# Side-chain preferences of a nanobody designed against yeast uS10

The target is uS10, a protein of the small ribosomal subunit of *Saccharomyces cerevisiae*. The site considered here spans a stretch of β-sheet and the neighbouring helices, and the binder is a 124-residue nanobody (VHH).

Target sequence: SDFQKEKVEEQEQQQQQIIKIRITLTSTKVKQLENVSSNIVKNAEQHNLVKKGPVRLPTKVLKISTRKTPNGEGSKTWETYEMRIHKRYIDLEAPVQIVKRITQITIEPGVDVEVVVASN

Starting nanobody sequence: EVQLVESGGGVVQPGGSLRLSCAASGFLIILNDMYWYRQAAGIERELIASITTYDSINYVDSVKGRFTISRDNSENTMYLQMNSLRAEDTGLYYCAAPSVSNRGRRDPSAMYYWGQGTLVTVSS

This is the structural model for those sequences.
Amino acid sequence: SDFQKEKVEEQEQQQQQIIKIRITLTSTKVKQLENVSSNIVKNAEQHNLVKKGPVRLPTKVLKISTRKTPNGEGSKTWETYEMRIHKRYIDLEAPVQIVKRITQITIEPGVDVEVVVASN
Amino acid sequence: EVQLVESGGGVVQPGGSLRLSCAASGFLIILNDMYWYRQAAGIERELIASITTYDSINYVDSVKGRFTISRDNSENTMYLQMNSLRAEDTGLYYCAAPSVSNRGRRDPSAMYYWGQGTLVTVSS
Repeated sequence: SDFQKEKVEEQEQQQQQIIKIRITLTSTKVKQLENVSSNIVKNAEQHNLVKKGPVRLPTKVLKISTRKTPNGEGSKTWETYEMRIHKRYIDLEAPVQIVKRITQITIEPGVDVEVVVASN
Repeated sequence: EVQLVESGGGVVQPGGSLRLSCAASGFLIILNDMYWYRQAAGIERELIASITTYDSINYVDSVKGRFTISRDNSENTMYLQMNSLRAEDTGLYYCAAPSVSNRGRRDPSAMYYWGQGTLVTVSS
């Protein structure tokens, strides 16, 4: 019928708007980072999207040294606090509506998710 | 690279109107919550309006009924229509957005992207 034909045409127009995006994941928590990365890959595969990655970027290590004893008695001793910042990216090509759905599943505490339009 | 660029500020008499624009590039506003902040001289930035990815809108009490936030996803631009302007509305107006993972955060420290601001002056 005319109604069914019109509905199909609207769905086709929505699916034709393909964008290239880069999803960048940053966290100090490797397990949570890999969980989020895995969920994004799984969703991309379920939608048969063009995908590149995940690509592991170099881990940033931050070190802060402080004196162990505030009064300074005795020999000089130091404590070093270390923080490792892990980073991955995934490039996808997808319709905007699918990108919006995928980004809704990436919310997990401790993992920073950034989505930008990728350069060609 | 992500950019937010505000425009539309200017000098206006009390009771007047201005329409601010926030044009985004490098990311899509349909994927983010978007915010308007203002900063008067000597005061910390104040959240005045927000619009979520699902078009849920909130205003601070001092601007309710006078300001209207909106967005045009096809132009990747957010707007703030300011009516019935008062002298206390004078300040720098900024648009801001968090990262996608910080959706729902409303504090300035959660905002990853800021514009440079557009000046609004309400004086006779």

All structures and effects on binding are computed predictions, not measurements. Residues are numbered sequentially along each chain rather than by an antibody scheme. Each step applies one or more nanobody mutations to the running best, initially the starting design.

## 1. L28->Y + T53->Q + Y112->R

Predicted binding by this variant far surpasses that of the starting design. In CDR1, Y28 keeps the leucine's contacts with target I19 and V117 and also reaches I21. In CDR3, R112 replaces a hydrogen bond to target D112 with salt bridges to D112 and E114, while Q53 in CDR2 preserves a backbone hydrogen bond to target K100. Binder I30 gains its own backbone bond to K100, and binder L31 now touches target I19.

Fuller hydrophobic coverage and complementary charge could both contribute, though this step cannot separate them. All three mutations are carried forward.

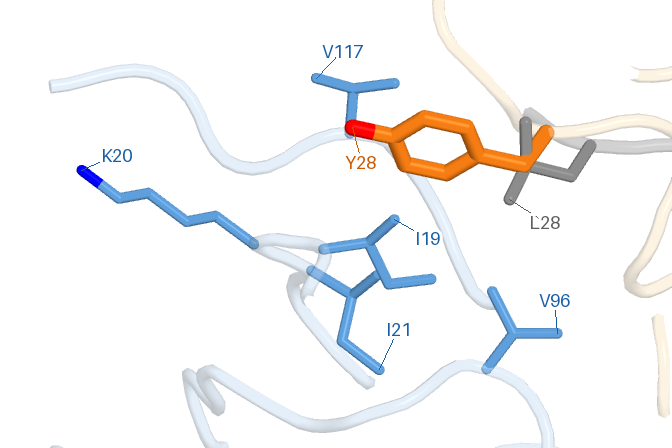
L28->Y beside target I19, I21 and V117, with the old side chain gray, the new one orange and target residues blue. Only one of the repeated predictions is pictured each time, with dashes for its possible hydrogen bonds; only those that persist from model to model count as bonds in the text.

## 2. Y28->S + L31->V + S101->I

If tested, this combination should come out far behind the running best. The model cannot place it reliably, so only the former contacts can be read. Binder Y28 and L31 cover hydrophobic residues around target I19, while S101 in CDR3 hydrogen-bonds to target D112 and V113. Shrinking the first two or removing the serine hydroxyl could each be costly. None of the mutations is kept.

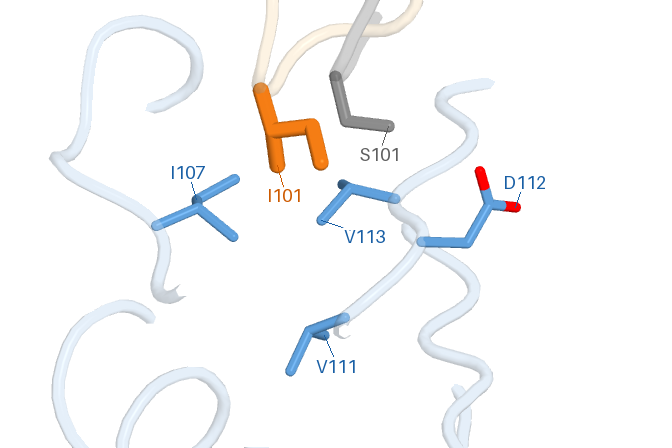
S101->I with target I107, V111, D112 and V113.

## 3. Y28->V

The Y28->V change is predicted to hurt binding severely. Valine still meets target V117 but falls short of I19 and I21. Its neighbours suffer too: binder I30 loses its backbone bond to target K100, and binder L31 leaves target I19. The aromatic ring therefore seems both to cover the patch and to position CDR1, and Y28 stays.

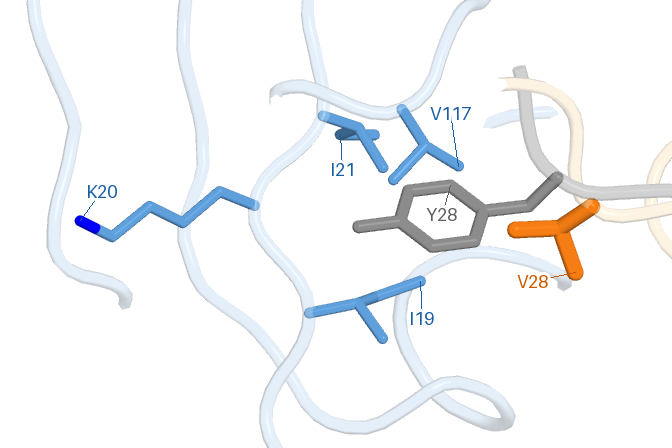
Y28->V with target I19, K20, I21 and V117.

## 4. Q53->S

The binder bearing Q53->S is expected to hold the target less well than the running best. The hydrogen bond to target K100 survives, as befits one made by the backbone. The losses appear in CDR3, where V100 parts from target T103 and S101 loses its backbone pairing with target V113. Glutamine may help set the binder's overall orientation, but its local contacts do not explain the result. Q53 is retained.

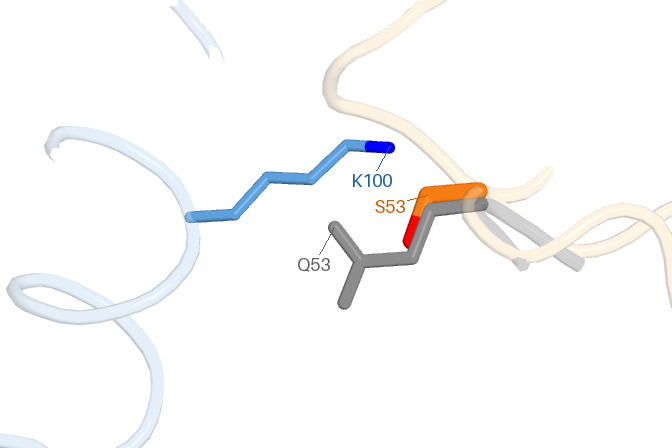
Q53->S with target K100.

## 5. Y28->L + Q53->S

Modelled binding by this variant trails far behind that of the running best. S53 again keeps the backbone bond, whereas L28 touches only target V117. Binder I30 loses its contacts with target V96 and K100, and binder L31 again leaves target I19. Because the drop exceeds that for Q53->S alone, removing the tyrosine probably accounts for much of it. Neither mutation is adopted.

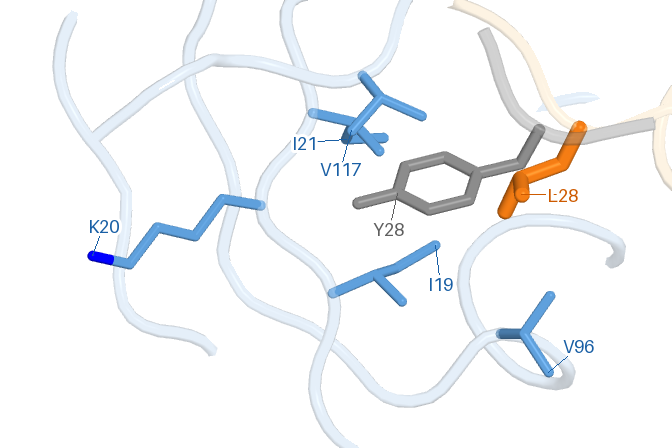
Y28->L with target I19, I21, V96 and V117.

## 6. Y28->L + I30->F + Q53->T

In a test, this variant would be expected to fall far behind the running best. No dependable bound structure emerges. Positions 28 and 53 return to their starting residues, and phenylalanine replaces an isoleucine that rests against target Q14 and V96. The ring may be too bulky there, but its effect cannot be separated from the reversions. The running best is unchanged.

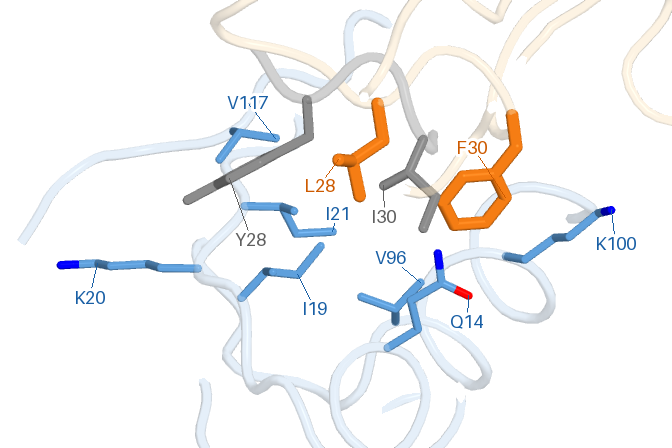
Y28->L + I30->F with target Q14, I19, I21, V96, K100 and V117.

## 7. R112->N

By the prediction, R112->N probably hurts binding. The arginine's salt bridges to target D112 and E114 give way to a hydrogen bond with E114. A short, neutral amide is plausibly a poorer partner for this acidic pair than a long cation, and R112 remains.

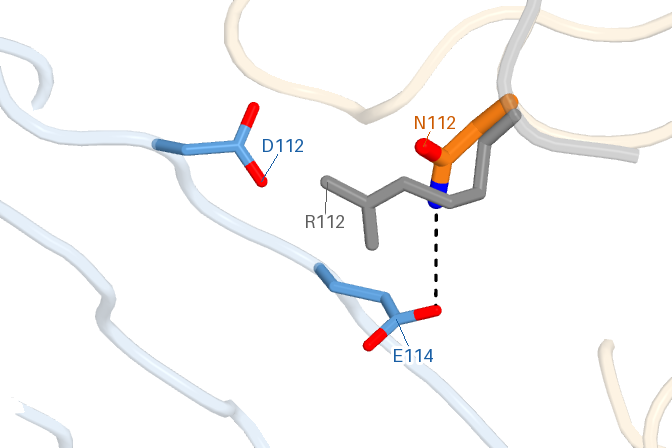
R112->N with target D112 and E114.

## 8. V100->I + R112->K

The binder bearing these mutations is predicted to stick about as well as the running best. I100 keeps the backbone pairing with target V113 and the packing against T103 and V115, while its other packing shifts from V113 to E114, with which it also forms a backbone hydrogen bond. Binder K112 forms a salt bridge only with target D112. Both conservative changes may be neutral, or a small gain may offset a small loss. The pair is not carried forward.

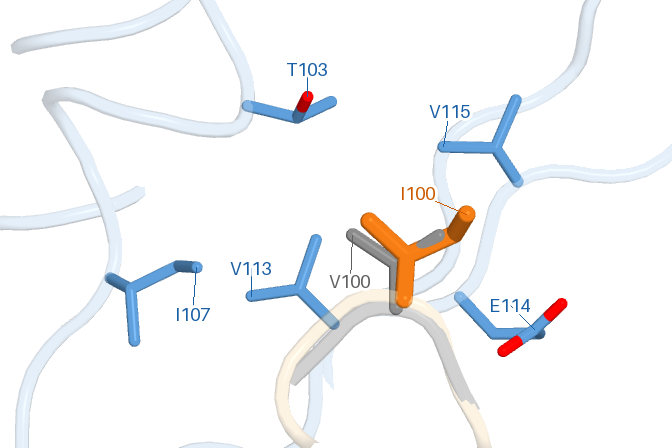
V100->I with target T103, V113, E114 and V115.

## 9. S99->V

The S99->V change helps computed binding. This CDR3 position gives up a hydrogen bond to target D112 and instead lies against target E114; binder S101 also loses its bond to D112. Valine favours extended backbones and can cover the aliphatic part of a glutamate, which may outweigh polar bonds that compete with water. The variant becomes the running best.

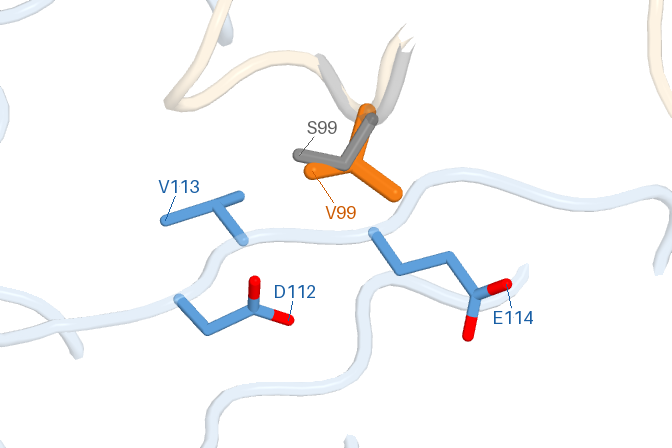
S99->V with target D112, V113 and E114.

## 10. F27->Y

Predicted binding by the F27->Y variant trails that of the running best. Either ring at this CDR1 position only grazes the target strand around V115 and V117. Contacts shift elsewhere in both directions: binder Y28 gains a hydrogen bond to the target K20 backbone, for example, while binder Y54 loses one to target Q104. These exchanges offer no clear explanation. F27 is kept.

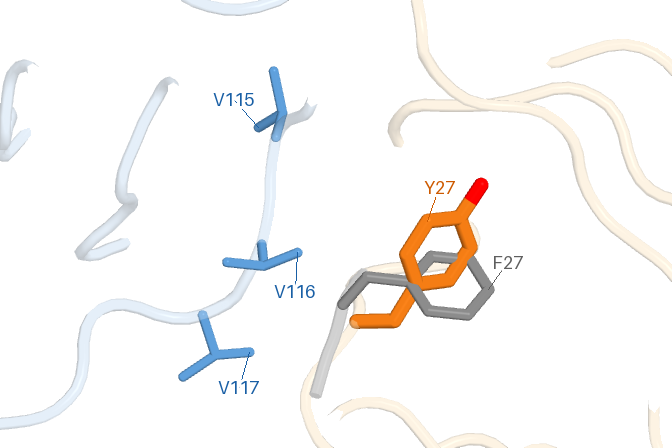
F27->Y with target V115, V116 and V117.

## 11. Q53->S + Y54->D + V99->T

If tested, this set should come out behind the running best. Locally it looks attractive: D54 adds a salt bridge to target K100 while still bonding to Q104, and T99 hydrogen-bonds to target D112 without leaving E114. However, binder I30 loses its contacts with target Q14 and K100, binder L31 leaves target I19, and binder R71 approaches the like-charged K100. Since Q53->S is unfavourable alone, neither companion can be singled out for blame. All three are set aside.

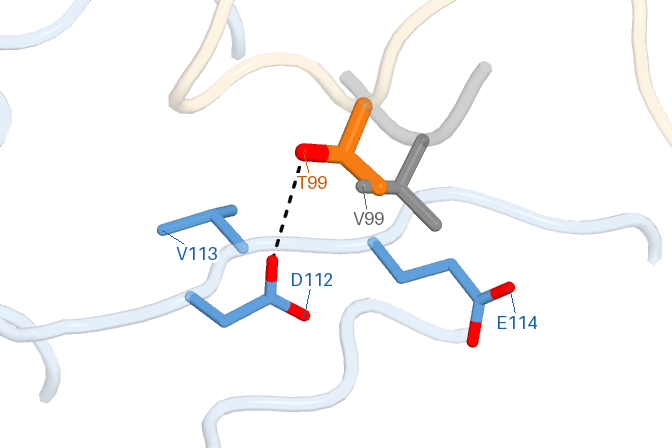
V99->T with target D112, V113 and E114.

## 12. V100->I + R103->L

The binder bearing this pair is modelled as sticking slightly better than the running best. I100 retains the valine's contacts with target V113 and V115 and also reaches T103 on the helix. Binder L103 gives up the arginine's hydrogen bond to the target T103 backbone and finds no lasting partner. The larger isoleucine may fill the space between strand and helix better, although neither mutation is tested alone. Both enter the running best.

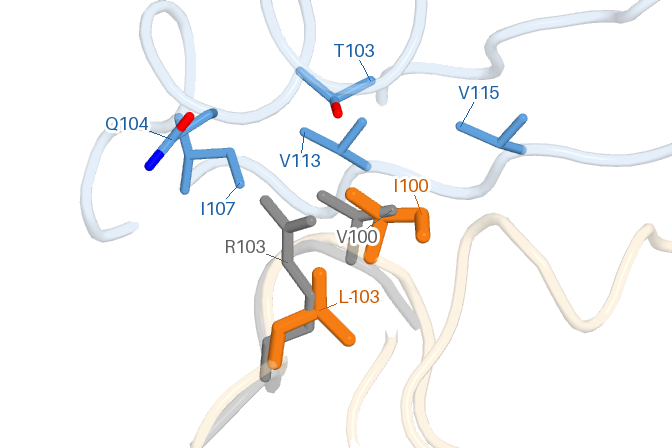
V100->I + R103->L with target T103, Q104, I107, V113 and V115.

## 13. Y28->L

The Y28->L change is expected to weaken binding greatly. Leucine touches target I19 and V117 but misses I21. As with valine, binder I30 loses its backbone bond to target K100 and binder L31 separates from target I19. Hydrophobicity alone thus appears insufficient without the ring's reach, and Y28 is retained.

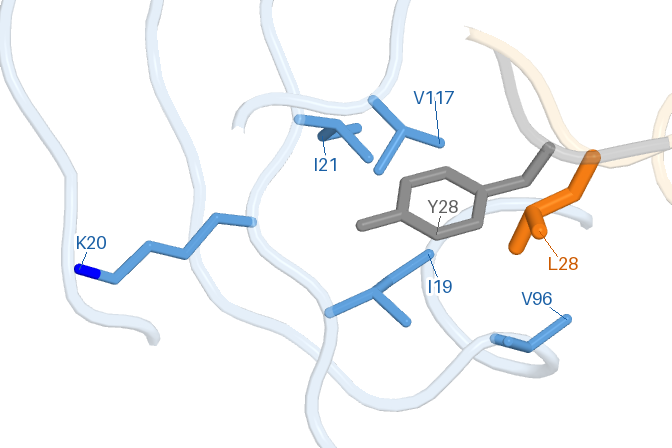
Y28->L with target I19, K20, I21 and V117.

## 14. I30->E

Computed binding by the I30->E variant falls far short of that of the running best. Glutamate stays against target V96 and hydrogen-bonds to Q97, but loses the contact with Q14 and the backbone bond to K100. Binder L31, Q53 and I100 each lose some packing as well. Placing a carboxylate against a partly nonpolar surface probably carries a desolvation cost and unsettles the loop. I30 stays.

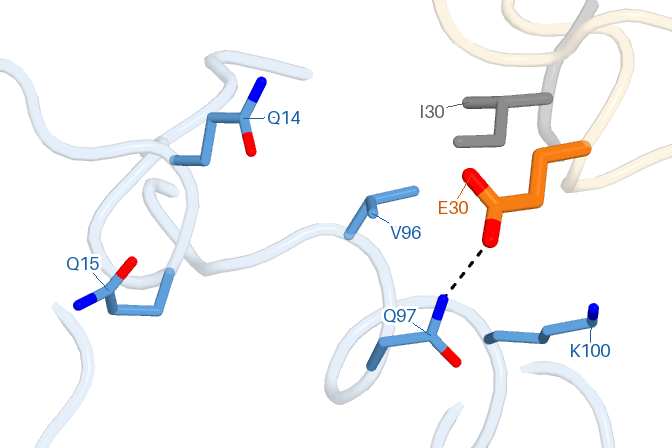
I30->E with target Q14, Q15, V96, Q97 and K100.

## The resulting design and what the target favours

The best design overall is that of step 12, which is predicted to bind far better than the start. It carries L28->Y + T53->Q + S99->V + V100->I + R103->L + Y112->R.

Final nanobody sequence: EVQLVESGGGVVQPGGSLRLSCAASGFYIILNDMYWYRQAAGIERELIASITQYDSINYVDSVKGRFTISRDNSENTMYLQMNSLRAEDTGLYYCAAPVISNLGRRDPSAMRYWGQGTLVTVSS

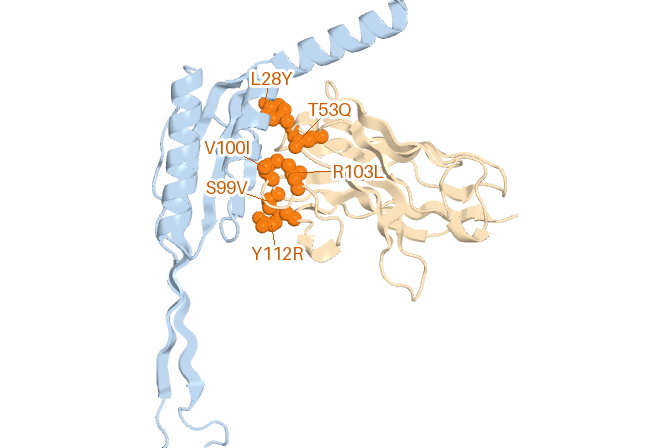
The final complex, with the target pale blue, the binder pale orange and side chains that differ from the start as orange spheres.

The modelled interface rests on backbone pairing with a target strand: binder G26 meets target V117, and binder I100 and S101 meet target V113. Around this, the predictions most clearly favour a hydrophobic CDR1, with tyrosine at 28 spanning target I19, I21 and V117, isoleucine at 30 against target Q14 and V96, and leucine at 31 alongside. In CDR2 they prefer glutamine to serine at 53, next to target K100. In CDR3 they favour valine at 99 against target E114, accept valine or isoleucine at 100, and probably prefer a positive charge at 112, facing target D112.

They argue against smaller aliphatic residues at binder position 28, glutamate at 30 and tyrosine at 27. An added hydrogen bond or salt bridge is no assurance of better predicted binding, particularly when CDR1 packing is lost with it.